Interviewer: What is the target?

Designer: It is the CS domain of the Arabidopsis thaliana co-chaperone p23-1. The site is a strand that pairs with the first strand of a 66-residue minibinder, plus the neighbouring sheet face.

Interviewer: The target sequence is: SRHPEVKWAETTEKIFLTVVLADTKDTKVNLDPEGVFDFSAKVGPENHVYELKLELADKVNVEESKINIGERSIFCIIEKAEPERWNKLL

The starting binder, our first reference, is: SLAAIRAGLQRDLDFNIGIIEEYAKSPEEEWVIGFPHRGRDYTLSGTLAEIKVKAERLIEEVLANN

Computed backbone of the complex, before any changes:
Amino acid sequence: SRHPEVKWAETTEKIFLTVVLADTKDTKVNLDPEGVFDFSAKVGPENHVYELKLELADKVNVEESKINIGERSIFCIIEKAEPERWNKLL
Amino acid sequence: SLAAIRAGLQRDLDFNIGIIEEYAKSPEEEWVIGFPHRGRDYTLSGTLAEIKVKAERLIEEVLANN
Repeated sequence: SRHPEVKWAETTEKIFLTVVLADTKDTKVNLDPEGVFDFSAKVGPENHVYELKLELADKVNVEESKINIGERSIFCIIEKAEPERWNKLL
Repeated sequence: SLAAIRAGLQRDLDFNIGIIEEYAKSPEEEWVIGFPHRGRDYTLSGTLAEIKVKAERLIEEVLANN
């Protein structure tokens, strides 16, 4: 499978995570409280598989987090379980 | 080419700066942004104003090394 590019931005309370992948099909996104982000999708008429697994720096609040599957990207607003500055994604 | 490198960096930086502009609670809020470019991971931190200055410097530094 292929590995999509990821961009991110962080505040004390939130992580804004963008998976840079357009026109996805069969898109699956999972986030667990320990901060494991699992992503898979298919792209194009040949259904090329893209996968990504990220172990974020610390715990997250899954219930307050939001995931948007858009035409140009998958955009996630991830709420930190304890507001603090991570200074790194992983 | 240098023009393509500049355009790609500018696009990646503008994307993250746009996130800050949309979601920042105040101009004093501090952020960290991260993105890959040509196989390398980059991060910048500070307020929006500080990140904009750092972004311009980063573009110049990357271009100088290519």

What is the evidence?

Designer: All structures and binding effects are predicted; no binder has been made or tested.

Interviewer: What happens with Phe15Glu and Gly34Ile in the binder?

Designer: Phe15, in the first helix, rests against target Lys7 and Thr18; Gly34, in the first strand, hydrogen-bonds backbone to backbone with target Trp8. Computed binding goes down sharply. No reliable pose emerges, and either substitution could be responsible.

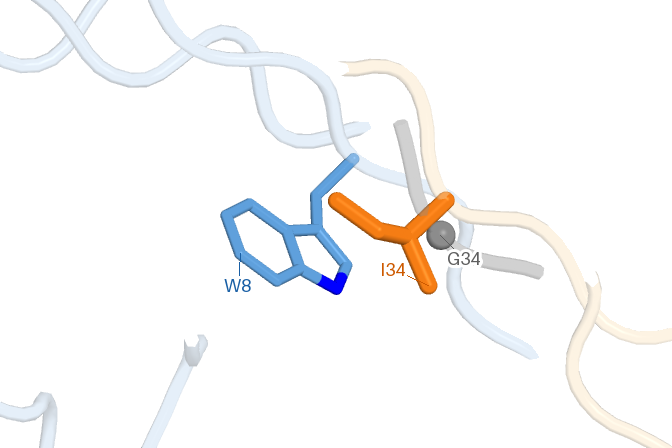
Gly34Ile beside target Trp8, with the old residue gray, the new orange and the target blue. Dashes in these pictures mark polar contacts in a single prediction; the text follows the consensus of the predictions, so the two can differ.

Interviewer: And Glu29His with Gly34Leu?

Designer: Loop residue Glu29 sits near the target's similarly charged Glu13, while Gly34 pairs with Trp8. This trial is predicted to impair binding severely, again leaving the binder's placement uncertain.

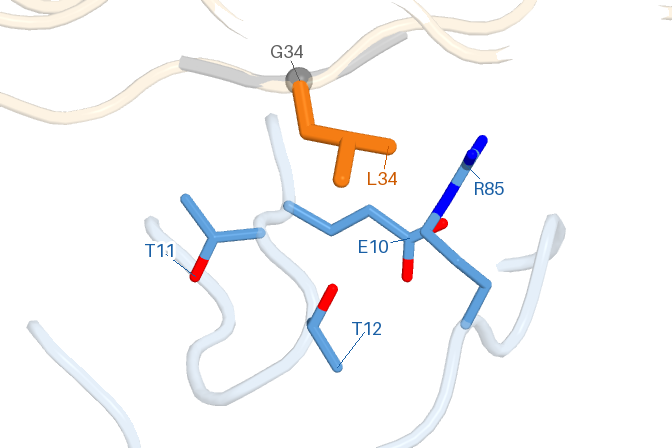
Gly34Leu, with the old binder overlaid on the new pose, and target Glu10, Thr11, Thr12 and Arg85.

Interviewer: What about Ser45Glu?

Designer: Ser45, in the second strand, grazes target Arg85. Computed binding hardly moves. Glutamate forms a salt bridge with Arg85, perhaps too exposed to water to add much.

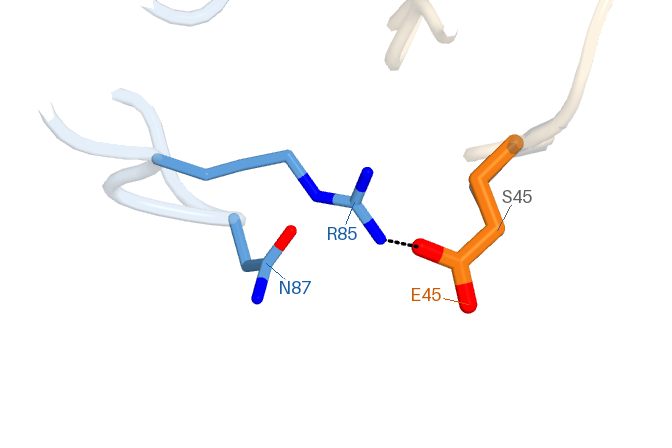
Ser45Glu with target Arg85 and Asn87.

Interviewer: And Gly34Leu alone?

Designer: Replacing only this backbone partner of target Trp8 sends computed binding far down. No dependable pose remains, so leucine suffices to disrupt this reference, possibly by disturbing strand pairing.

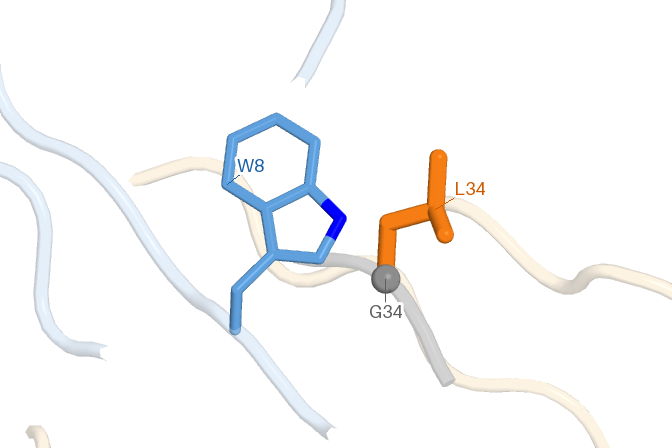
Gly34Leu beside target Trp8.

Interviewer: Phe15Glu alone?

Designer: The ring lying on target Lys7 and Thr18 goes, and computed binding stays about level. A new salt bridge to Lys7 may offset the lost packing. That points to Gly34Ile as the first trial's problem.

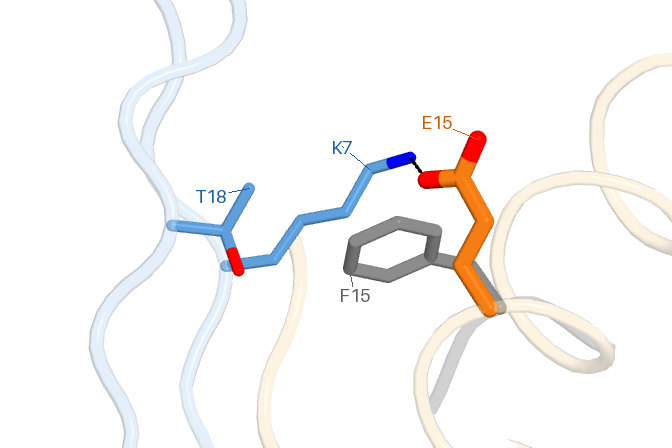
Phe15Glu with target Lys7 and Thr18.

Interviewer: What does Gly46Asn do?

Designer: Gly46, in the second strand, has no lasting target contact. The substitution is predicted to impair binding slightly. Asparagine has none either, so the effect looks indirect; among other shifts, binder Pro36 leaves target Glu5.

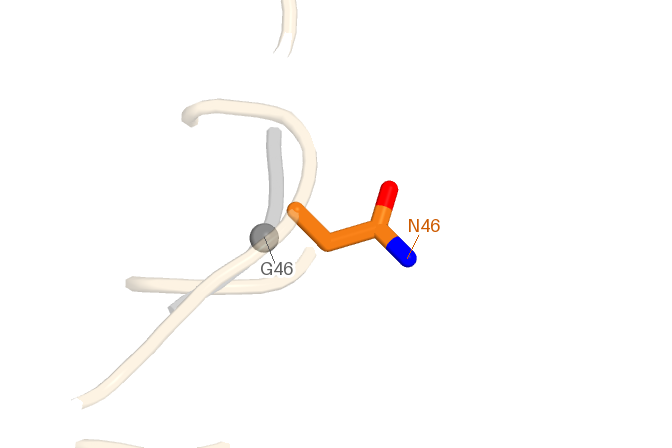
Gly46Asn, with no target residue close enough to show.

Interviewer: And Pro36Trp?

Designer: Pro36, in the first strand, leans on target Glu5. Computed binding goes down steeply. Tryptophan gains packing and a backbone hydrogen bond with target Val6, but binder Asp12 nears the negative Glu5 and binder Tyr23 loses target Phe75. The bulky ring may shift the wider interface unfavorably.

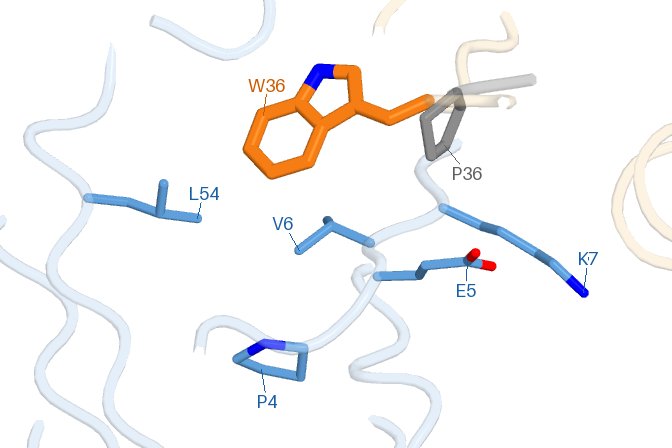
Pro36Trp with target Glu5, Val6 and Lys7.

Interviewer: How about Phe15His?

Designer: The reference still has phenylalanine against target Lys7 and Thr18. Computed binding goes up slightly, making this the new reference. Histidine keeps both contacts and hydrogen-bonds to Thr18, so a polar ring seems to suit that hydroxyl.

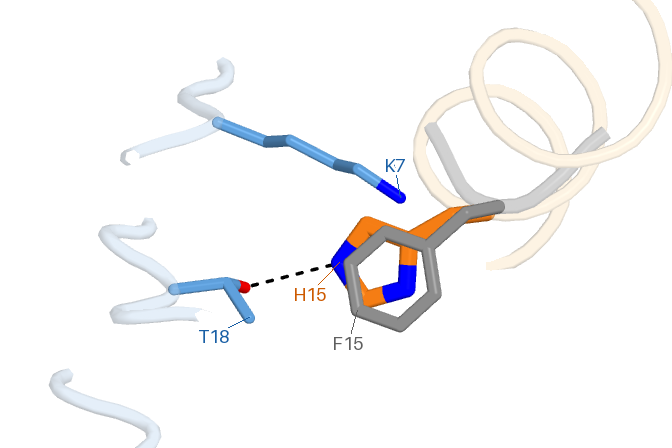
Phe15His with target Lys7 and Thr18.

Interviewer: Trp31Asn with Gly34Trp?

Designer: Trp31, in the first strand, covers target Ala9, Thr11 and Phe16; Gly34 pairs with Trp8. Together they are predicted to impair binding. Asparagine only brushes the target, while Trp34 keeps the backbone bond and touches Val6, Lys7 and Trp8. Lost packing, including binder Tyr23 on target Ile77, may outweigh those gains.

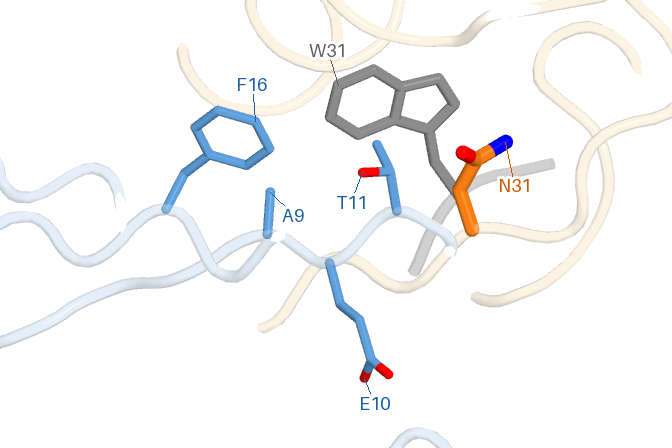
Trp31Asn with target Ala9, Glu10, Thr11 and Phe16.

Interviewer: What of Arg11Glu with Asn16Leu?

Designer: Both first-helix residues skim target Lys7, and Asn16 also skims Trp8 and Ala9. Computed binding goes up, and both substitutions join the reference. Glu11 makes no stable contact, whereas Leu16 settles against Lys7 and Trp8. That nonpolar packing could help, as could removing positive charge near Lys7; the trial cannot separate them.

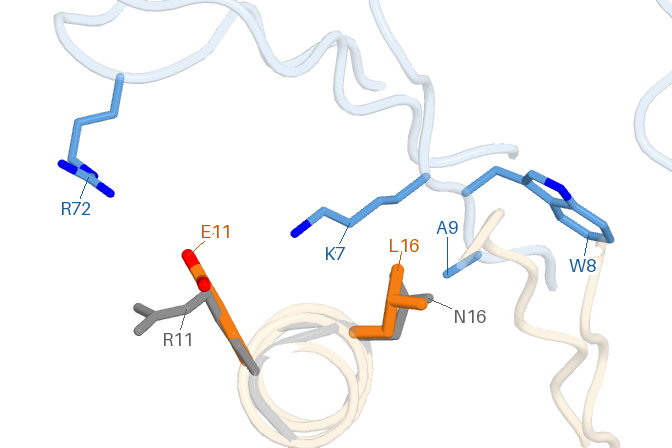
Arg11Glu and Asn16Leu with target Lys7, Trp8, Ala9 and Arg72.

Interviewer: And Ile19Asp with Glu29Tyr?

Designer: Ile19, in the first helix, contacts target Phe16 and Phe75; Glu29 now hydrogen-bonds to target Thr11. The pair is predicted to impair binding greatly. Asp19 retains only Phe75, Tyr29 touches Thr11 and hydrogen-bonds to Glu13, and binder Asp12 and His15 lose target Lys7. Placing a charge against aromatic rings is a plausible cause, though not isolated.

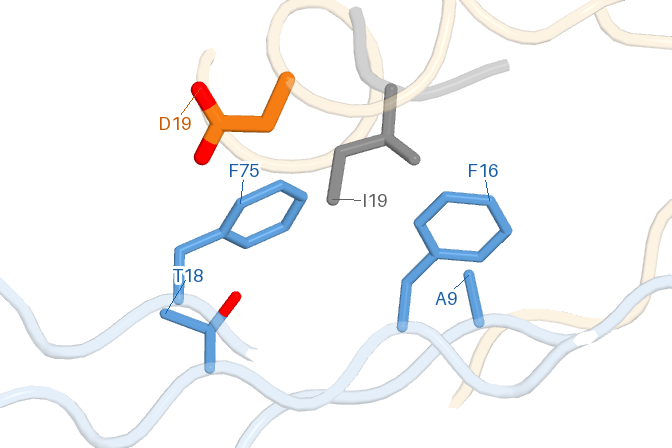
Ile19Asp with target Ala9, Phe16, Thr18 and Phe75.

Interviewer: Trp31Asn with Val32Leu?

Designer: Trp31 covers target Ala9, Thr11 and Phe16; neighbouring Val32 touches Trp8 and Arg85 and pairs with the Glu10 backbone. Computed binding is essentially unchanged. Asn31 makes a backbone hydrogen bond with Arg85, and Leu32 keeps the pairing while contacting target Trp8 and Asn87. These may compensate for the missing ring.

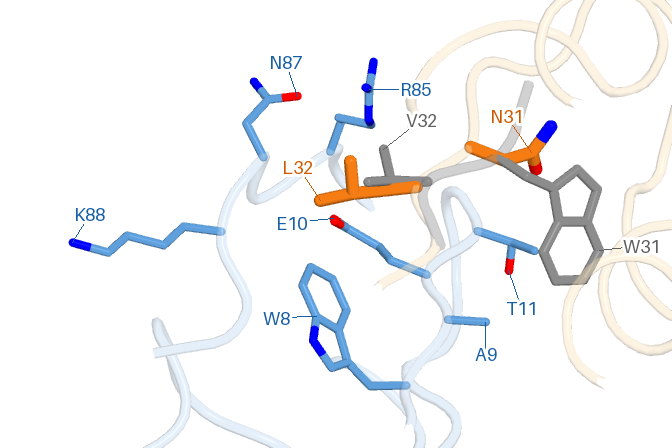
Trp31Asn and Val32Leu with target Trp8, Glu10, Arg85 and Asn87.

Interviewer: What about Gly34Met?

Designer: Glycine offers its backbone bond to target Trp8. With methionine, computed binding holds roughly steady. The bond survives and the side chain lies against Trp8, though binder Thr43 loses its contact there. A flexible, unbranched chain may fit where leucine does not, but the reference has also changed since that trial.

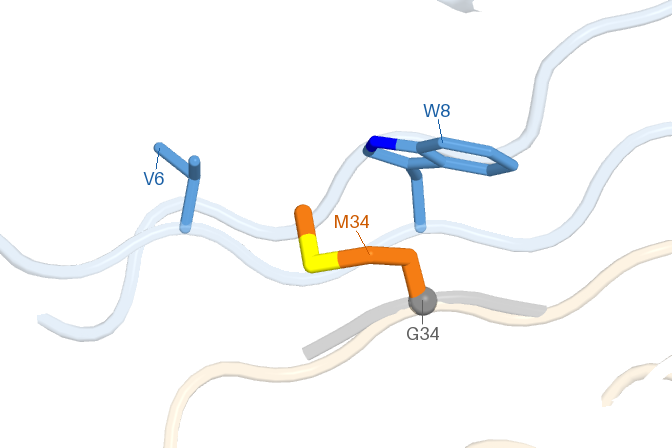
Gly34Met with target Val6 and Trp8.

Interviewer: Glu22Arg with Leu63Ala?

Designer: These sit in the first and second helices, neither in regular contact with the target. Computed binding stays much the same, probably because their replacements also remain off the interface.

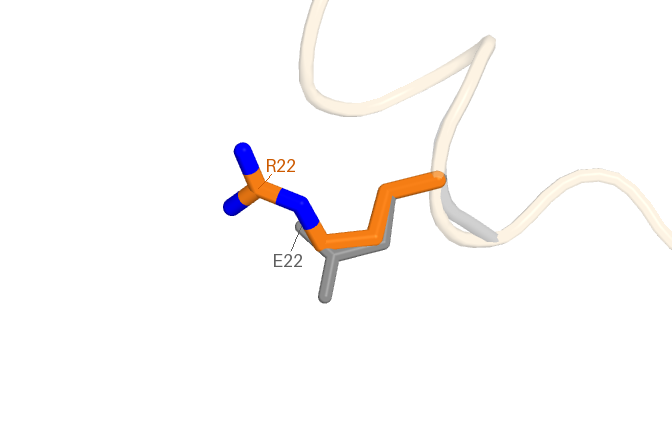
Glu22Arg, with no target residue near enough to draw.

Interviewer: And Asp12Ser with Glu30Pro?

Designer: Both old residues form salt bridges: Asp12, in the first helix, with target Lys7, and Glu30, in the loop, with target Arg85. The trial is predicted to improve binding and becomes the reference. Ser12 still touches Lys7 and hydrogen-bonds to it, while Pro30 makes a backbone hydrogen bond to target Thr11. Proline may steady the loop, but neither substitution can be credited alone.

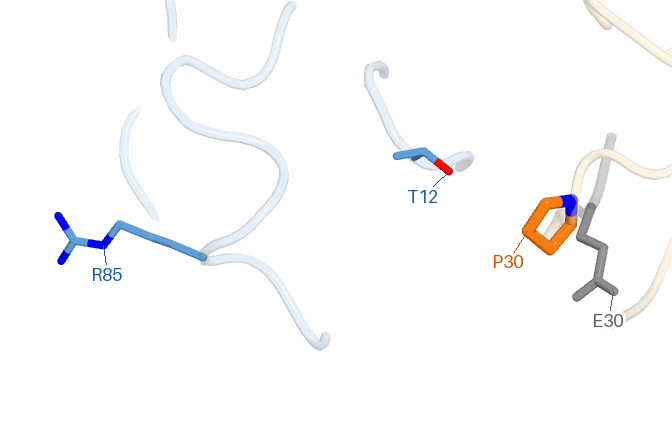
Glu30Pro with target Thr12 and Arg85.

Interviewer: Which design is best overall?

Designer: That one, carrying Arg11Glu, Asp12Ser, Phe15His, Asn16Leu and Glu30Pro, with computed binding far above the start. Its sequence is: SLAAIRAGLQESLDHLIGIIEEYAKSPEEPWVIGFPHRGRDYTLSGTLAEIKVKAERLIEEVLANN

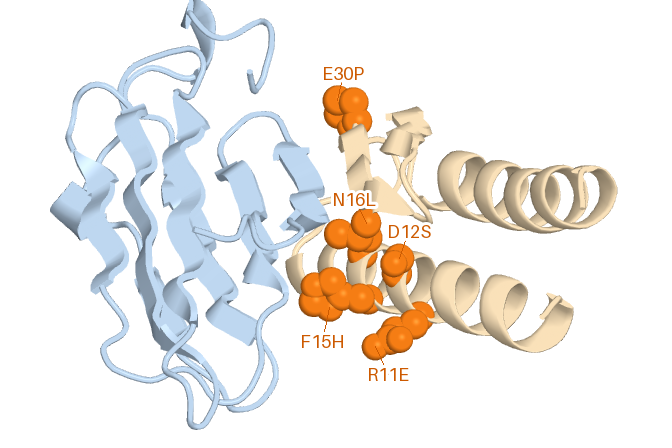
The final complex, target pale blue and binder pale orange, with changed side chains as orange spheres.

Interviewer: What does this target want from a binder?

Designer: The predictions favor a paired strand, with binder positions 32 and 34 bonded to the backbone of target Glu10 and Trp8. Glycine suits 34, with methionine tolerated, and proline suits 36. Binder Trp31 covers the sheet but appears replaceable, at least alongside Val32Leu.

On the binder's helix, they favor nonpolar Leu16 against target Lys7 and Trp8, Ile19 and Tyr23 over the hydrophobic patch around target Phe16, and a hydrogen-bonding ring at 15. A small polar residue at 12 is favored together with proline at 30.

They argue against leucine and probably isoleucine at 34, tryptophan at 36, and probably a charge at 19. Adding a salt bridge alone brings no clear predicted gain.